# Nanobody recognition of the nickel chaperone HypA

The target is HypA from Phycisphaerae, a nickel metallochaperone involved in hydrogenase maturation. The site combines strands and loops, with acidic side chains alongside aromatic and other nonpolar ones.

Target sequence: MAQGTAMVCTNCQFSLEAWEDGNPYGIDADKLLIEGLSRQEAKVNFYHPQPPPDGAFEFGVDVPHLCLACAFEFCVDNEEPTSTCPSCQSPKICDLWELESKTCPKCRRGTFVSDGFMIS

Starting nanobody: QVQLVESGGGSVQAGGSLRLSCAASGYTLSDYAIGWFRQAPGKEREGVAALYARRGRTYYADSVKGRFTVSLDNAKNTVYLQMNSLKPEDTALYYCAAASFFSDYWPYESFYKYWGQGTQVTVSA

The two are predicted to dock like this:
């Protein structure tokens, strides 16, 4: 079972839902090879308790991140990882699950605390 | 360039213990989710245990809970599977495998990119 929490800024209440598993995906062979879609377009997400998709031939996880410099939210594909924010190019990017105690990029005055406990 | 090598398999009487090792070259195991799988003759390969040190997580199949323990020695870059109270039904070829990120789908072999060649465990009645 995946665990989750809300990461909430102590000052401005900016909040993000953080999940330990991220966003698992498989690459659908028909979409990629027959329909000619890009790898990104051929991704099919699935979440516990759903079984991995039939017909997928590659698996990975899109991991939600926050830019600590500009507050842009994006995913890093664990199979093709990047190290910088796609919006501002800052290297100060952070997995949402690891936000606790990080300075909030929206207000720059508070830090994130974990608020709550969720199970999927 | 990336290699996983299992060792520690062998024959043992029921009730006995064995410790399997999974040593890696070409990468640091603490950066990966490491799974142990087994395949008995005529059966599908199944997940046994998993460890993801970065998140402090361990998982076990119901059939081995309380008997098997997975652990990591960072200094030796080696993952262990301690198997206690072994039963004849634990007889199988045991594999270690690595995935680049932890998933709630730890028992699904499709998520693991790197595999060892396996080590045989035989438990006699």
């Amino acid at each position: 079972m995946a665990q989750g929490t809300a990461m909430v800024c102590t000052n401005c209440q900016f909040s993000l839902e953080a999940w330990e598993d991220g966003n698992p995906y498989g690459i659908d062979a028909d979409k990629l090879l027959i329909e000619g879609l890009s790898r990104q377009e051929a991704k099919v997400n699935f979440y516990h308790p759903q079984p991995p998709p039939d017909g997928a031939f590659e698996f990975g996880v899109d991991v939600p991140h926050l830019c600590l410099a500009c507050a842009f939210e994006f995913c890093v594909d664990n199979e093709e990882p990047t190290s910088t924010c796609p919006s501002c190019q800052s290297p100060k990017i952070c997995d949402l699950w690891e936000l606790e105690s990080k300075t909030c990029p929206k207000c720059r005055r508070g830090t994130f605390v974990s608020d709550g406990f969720m199970i999927s | 360039q990336v290699q996983l090598v299992e060792s520690g398999g062998g024959s043992v009487q029921a009730g006995g213990s064995l410790r399997l090792s999974c040593a890696a070259s070409g990468y640091t195991l603490s950066d990966y989710a490491i799974g142990w799988f087994r395949q008995a003759p005529g059966k599908e390969r199944e997940g046994v245990a998993a460890l993801y040190a970065r998140r402090g997580r361990t998982y076990y199949a119901d059939s081995v809970k309380g008997r098997f323990t997975v652990s990591l020695d960072n200094a030796k870059n080696t993952v262990y599977l301690q198997m206690n109270s072994l039963k004849p039904e634990d007889t199988a070829l045991y594999y270690c495998a690595a995935a680049s990120f932890f998933s709630d789908y730890w028992p699904y072999e499709s998520f693991y990119k790197y595999w060892g060649q396996g080590t045989q465990v035989t438990v006699s009645a």

All structures and binding outcomes here are computed predictions, not measurements. Residues are numbered sequentially along each chain, without antibody conventions. The nanobody engages through its CDR2 loop (positions 54, 55 and 57) and CDR3 loop (within 100 to 113). Each candidate carries swaps made in the incumbent, the best design so far, and is judged against it.

## 1. Positions 55 and 113

Swapping arginine 55 to glutamine and lysine 113 to arginine is expected to hurt badly. Arg55 had formed a salt bridge with target Asp95, and Lys113 with target Glu79. The candidate has no reliable placement. Lost charge at 55 is a plausible cause, though neither swap is isolated.

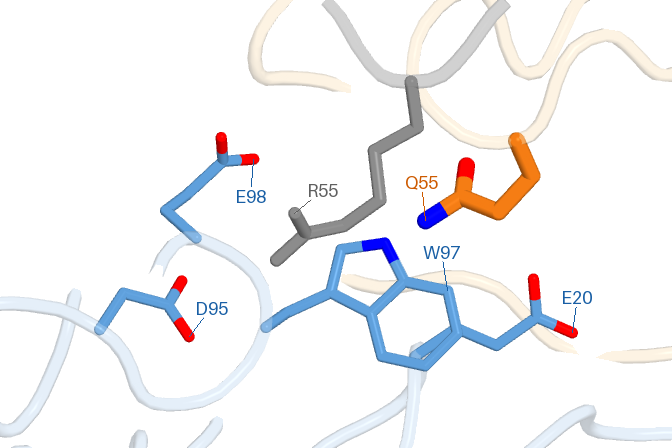
Arginine 55 to glutamine near target Glu20, Asp95 and Trp97, with the old side chain gray, the new orange and target residues blue. Only one of the repeated predictions is pictured each time, with dashes for its possible hydrogen bonds; the discussion ignores those that don't recur across predictions.

## 2. Positions 100 and 103

Changing serine 100 to arginine and serine 103 to threonine is expected to help. Ser100 had hydrogen-bonded to target Asn78 and Glu79; arginine packs against both and takes over Lys113's salt bridge to Glu79. Thr103 adds contact with target Pro24 and Val61. Either could contribute, and both enter the incumbent.

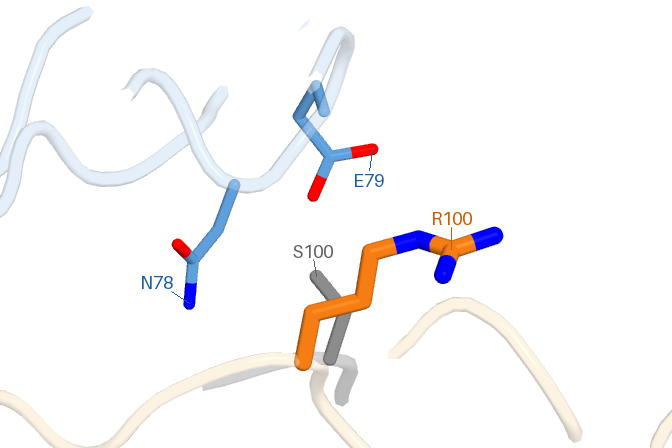
Serine 100 to arginine beside target Asn78 and Glu79.

## 3. Positions 100 and 110

Together, arginine 100 to methionine and serine 110 to glycine are expected to hurt. Methionine keeps a backbone hydrogen bond to target Asn78 but cannot pair with Glu79, while glycine only grazes target Phe59. Either loss could matter, and the incumbent stays.

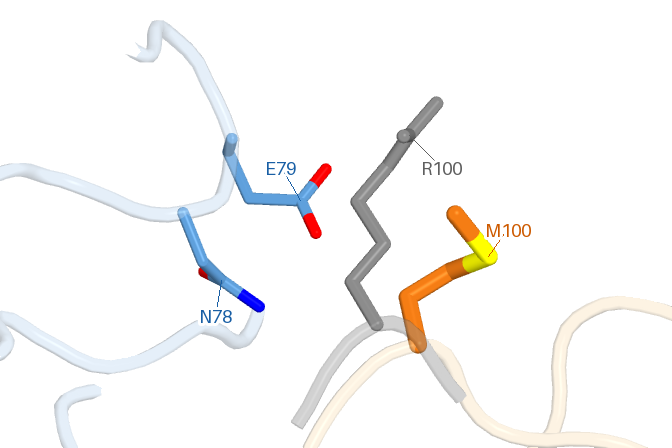
Arginine 100 to methionine beside target Asn78 and Glu79.

## 4. Position 111

Swapping phenylalanine 111 to tyrosine is expected to hurt severely. The phenyl ring had rested against target Pro24, Phe46, Phe59, Gly60 and Val61, and the candidate finds no dependable pose. This nonpolar patch probably lacks room or a partner for the added hydroxyl.

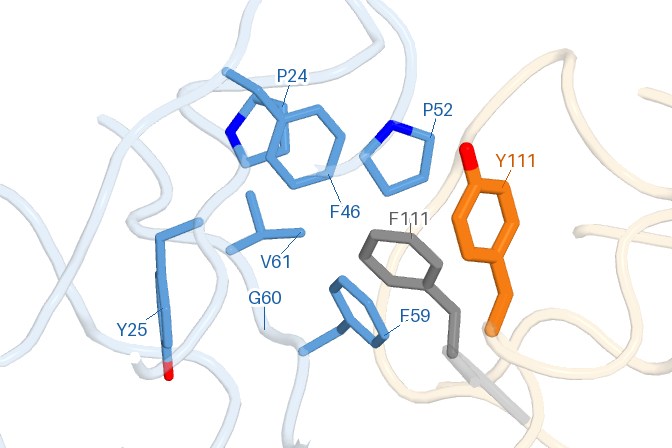
Phenylalanine 111 to tyrosine among target Pro24, Phe46, Phe59 and Val61.

## 5. Positions 100 and 111

Changing arginine 100 to glycine and phenylalanine 111 to alanine is expected to hurt greatly. The complex becomes uncertain. The pair removes both a salt bridge to target Glu79 and a ring covering the nonpolar patch, so their costs cannot be separated.

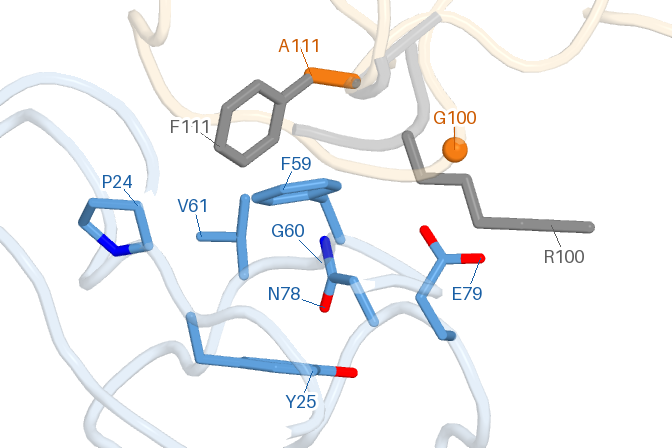
Phenylalanine 111 to alanine and arginine 100 to glycine, overlaid on the earlier pose near target Phe59, Val61 and Glu79.

## 6. Position 55

On its own, arginine 55 to glutamate is expected to hurt badly. In the incumbent, arginine bridges target Asp95 and Glu98, packs against Trp97 and hydrogen-bonds to Glu20's backbone. No credible pose remains, probably because the swap turns attraction to these acids into repulsion.

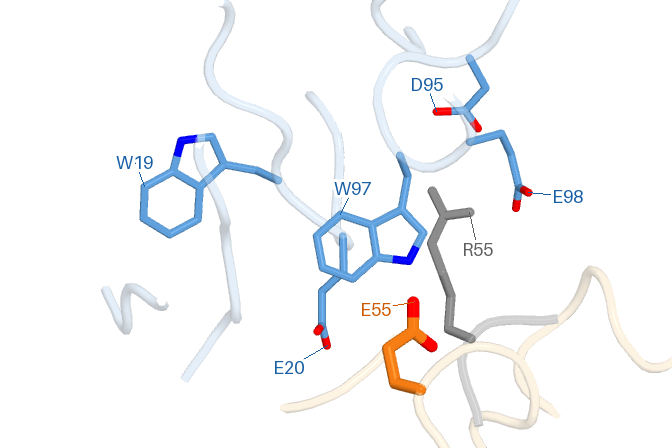
Arginine 55 to glutamate near target Glu20, Asp95, Trp97 and Glu98.

## 7. Positions 104 and 108

Swapping aspartate 104 to lysine and tyrosine 108 to valine is expected to hurt sharply. Asp104 had touched target Met1 and His48, close to the like charge of Asp21; Tyr108 had rested on target Pro52. Lysine looks complementary, yet the candidate cannot be placed confidently. Its length or the missing ring may be responsible.

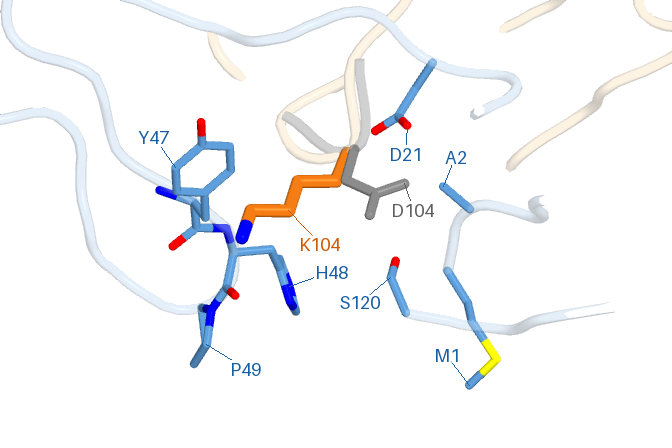
Aspartate 104 to lysine, overlaid on the earlier pose near target Met1, Asp21 and His48.

## 8. Positions 104 and 110

The pairing of aspartate 104 to serine with serine 110 to asparagine is expected to help. Ser104 hydrogen-bonds to target Asp21 through side chain and backbone, while Asn110 keeps the contact with target Phe59. Replacing repulsion with a hydrogen bond is an appealing explanation, although the swaps arrive together. Both are carried forward.

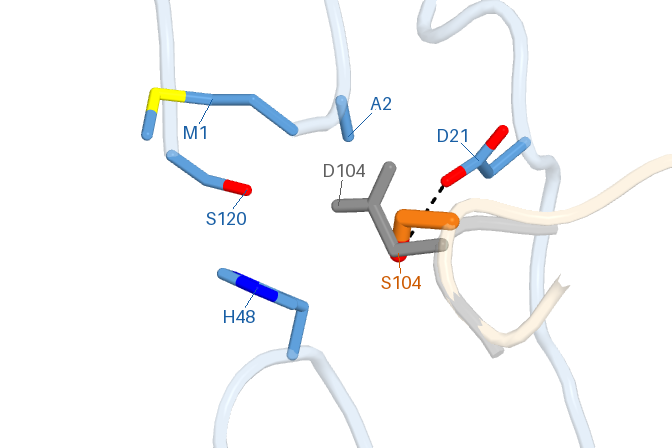
Aspartate 104 to serine near target Met1, Asp21 and His48.

## 9. Positions 104 and 105

Changing serine 104 to asparagine and tyrosine 105 to arginine is expected to hurt heavily, and leaves no trustworthy pose. Tyr105 had packed broadly, including against target Pro24 and Phe46, and hydrogen-bonded to the backbone of Tyr47, His48 and Gln50. Arginine may fit that niche poorly, and asparagine may disturb the bonds to target Asp21.

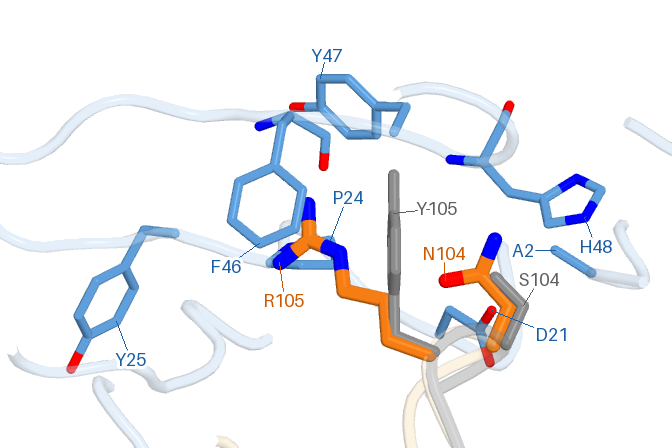
Tyrosine 105 to arginine and serine 104 to asparagine, overlaid on the earlier pose near target Asp21, Phe46 and His48.

## 10. Position 101

Swapping phenylalanine 101 to threonine is expected to make little difference. Threonine retains contact with target Val61 but loses Val63 and Asn78, while the nanobody's Arg54 gains a salt bridge to target Glu98. The ring appears dispensable, but the incumbent keeps it.

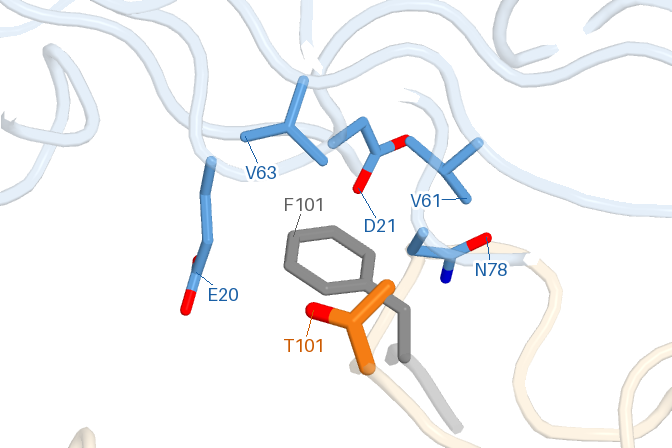
Phenylalanine 101 to threonine near target Val61, Val63 and Asn78.

## 11. Position 103

Reverting threonine 103 to serine is expected to change little. Threonine now only brushes target Asp21 and Val61, and serine packs against Asp21. This hints that Arg100 mattered more in candidate 2, though the background has since changed. Thr103 stays.

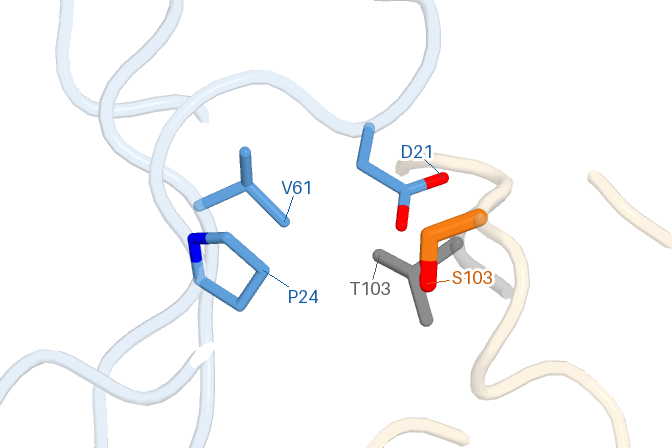
Threonine 103 to serine near target Asp21, Pro24 and Val61.

## 12. Positions 110 and 111

Asparagine 110 to leucine with phenylalanine 111 to methionine is expected to be roughly neutral. Both new residues contact target Phe59, and methionine still reaches Phe46 while losing Pro24 and Gly60. A flexible nonpolar chain can apparently replace the ring in this pairing. The incumbent is unchanged.

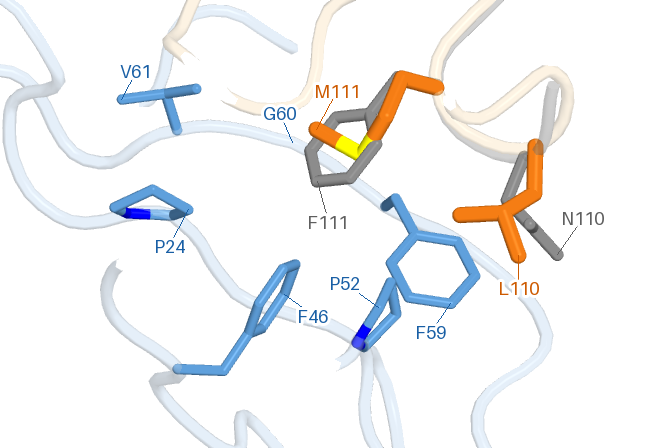
Phenylalanine 111 to methionine and asparagine 110 to leucine near target Phe46 and Phe59.

## 13. Positions 104 and 108

Swapping serine 104 to alanine and tyrosine 108 to proline is expected to hurt considerably. The hydrogen bonds to target Asp21 vanish, as does the packing on target Pro52. The nanobody's Tyr105 also loses target Pro24, Phe46 and a bond to Tyr47, suggesting that the disruption spreads along the loop.

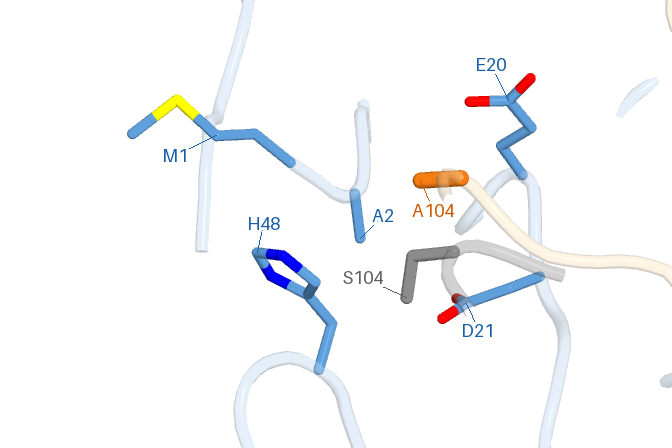
Serine 104 to alanine near target Ala2, Asp21 and His48.

## 14. Position 55

Changing arginine 55 to asparagine is expected to hurt badly. The shorter, neutral side chain scarcely reaches target Glu20 and loses Asp95 and Trp97. The nanobody's Arg54 picks up Asp95, apparently without compensating. Since no repulsion is introduced, arginine's own reach and charge seem important.

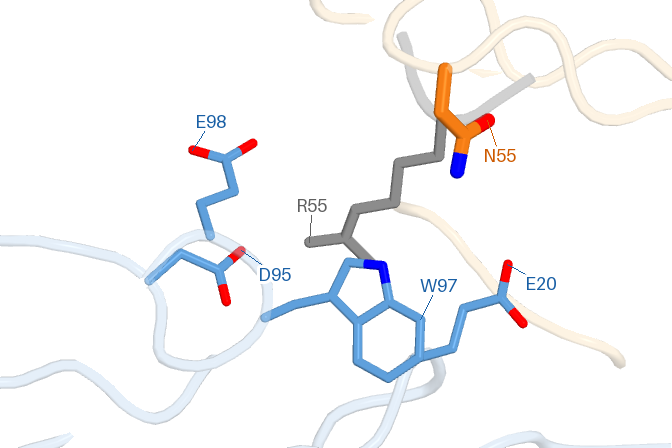
Arginine 55 to asparagine near target Glu20, Asp95 and Trp97.

## 15. Positions 54 and 105

Combined, arginine 54 to alanine and tyrosine 105 to methionine are expected to hurt markedly. Arg54 had only a faint contact with target Glu98 to lose. Methionine still touches target Phe46 and His48 but makes none of tyrosine's backbone hydrogen bonds, so it is the likelier cause, though not isolated.

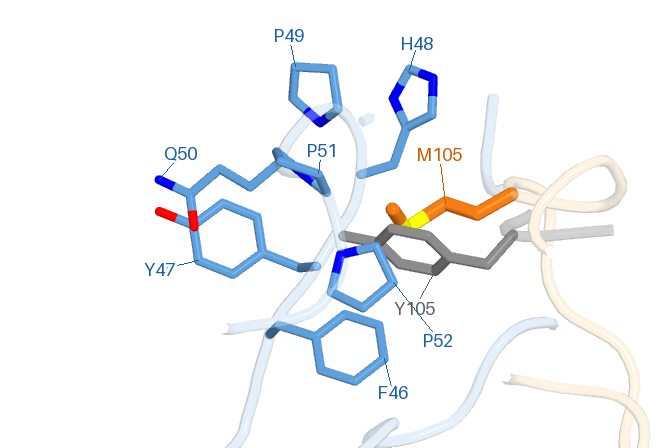
Tyrosine 105 to methionine near target Phe46, Tyr47, His48 and Gln50.

## 16. Position 102

Swapping phenylalanine 102 to glycine is expected to help greatly. Neither residue holds a steady target contact, so direct contacts do not explain the gain. Elsewhere, Arg54 now bridges target Asp95 and Glu98, and Thr103 packs against target Asp21. Glycine may let the loop settle more favorably. This candidate becomes the incumbent.

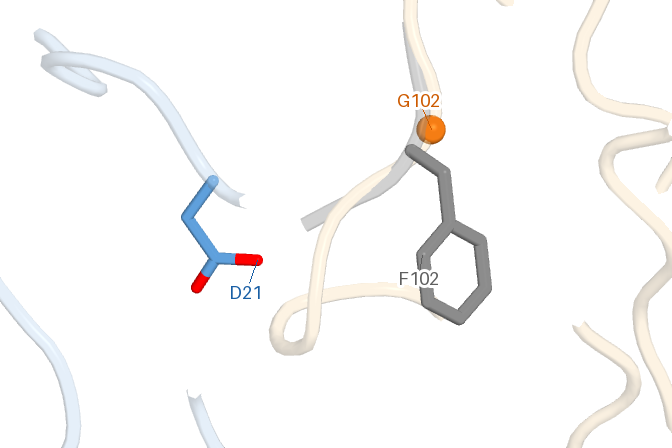
Phenylalanine 102 to glycine near target Asp21.

## 17. Positions 54 and 100

Changing arginine 54 to lysine and arginine 100 to leucine is expected to hurt. Lysine keeps the charge yet loses the salt bridges to target Asp95 and Glu98. Leucine touches target Glu79 but cannot pair with it. Lys113 resumes that pairing, apparently too little to offset the losses.

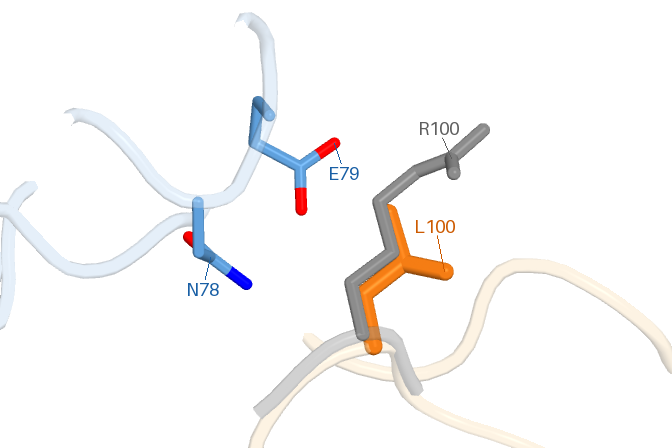
Arginine 100 to leucine beside target Asn78 and Glu79.

## 18. Positions 57 and 105

Swapping arginine 57 to asparagine and tyrosine 105 to methionine is expected to hurt severely. Arg57 had formed a salt bridge with target Glu20, and Tyr105 had gripped the target backbone at Tyr47, His48 and Gln50. With both replaced, no convincing pose emerges, and either swap could be responsible.

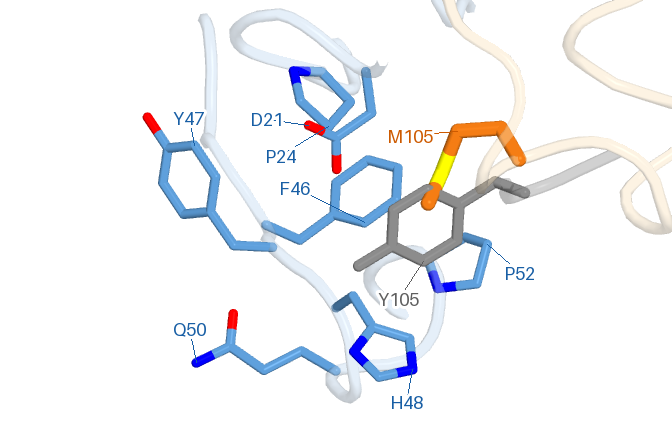
Tyrosine 105 to methionine near target Phe46, Tyr47, His48 and Gln50.

## What HypA wants from a binder

The best design is candidate 16, with Arg100, Gly102, Thr103, Ser104 and Asn110. It has a confidently modelled interface and is predicted to bind far better than the start.

Final nanobody: QVQLVESGGGSVQAGGSLRLSCAASGYTLSDYAIGWFRQAPGKEREGVAALYARRGRTYYADSVKGRFTVSLDNAKNTVYLQMNSLKPEDTALYYCAAARFGTSYWPYENFYKYWGQGTQVTVSA

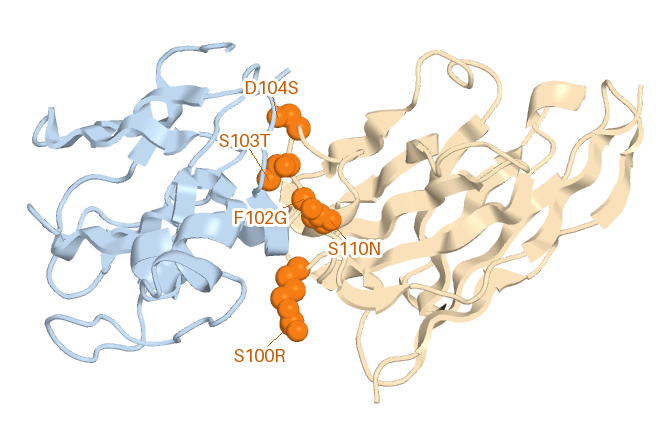
The final complex, with HypA pale blue, the nanobody pale orange and side chains differing from the start as orange spheres.

The predictions favor arginines facing the target's acids. The evidence is clearest at binder position 55, beside target Glu20, Asp95 and Glu98. Support for arginine at 54, 57 and 100 comes from paired swaps.

In CDR3, they favor tyrosine at 105 against the target backbone at Tyr47, His48 and Gln50, and a sizeable nonpolar residue at 111 against target Phe46 and Phe59. Serine suits 104 beside target Asp21, glycine suits 102, and tyrosine at 108 is worth retaining over target Pro52. Positions 101, 103 and 110 appear more tolerant.

The predictions argue against an acidic or short neutral residue at 55, tyrosine at 111, and giving up the hydrogen bonds of Tyr105.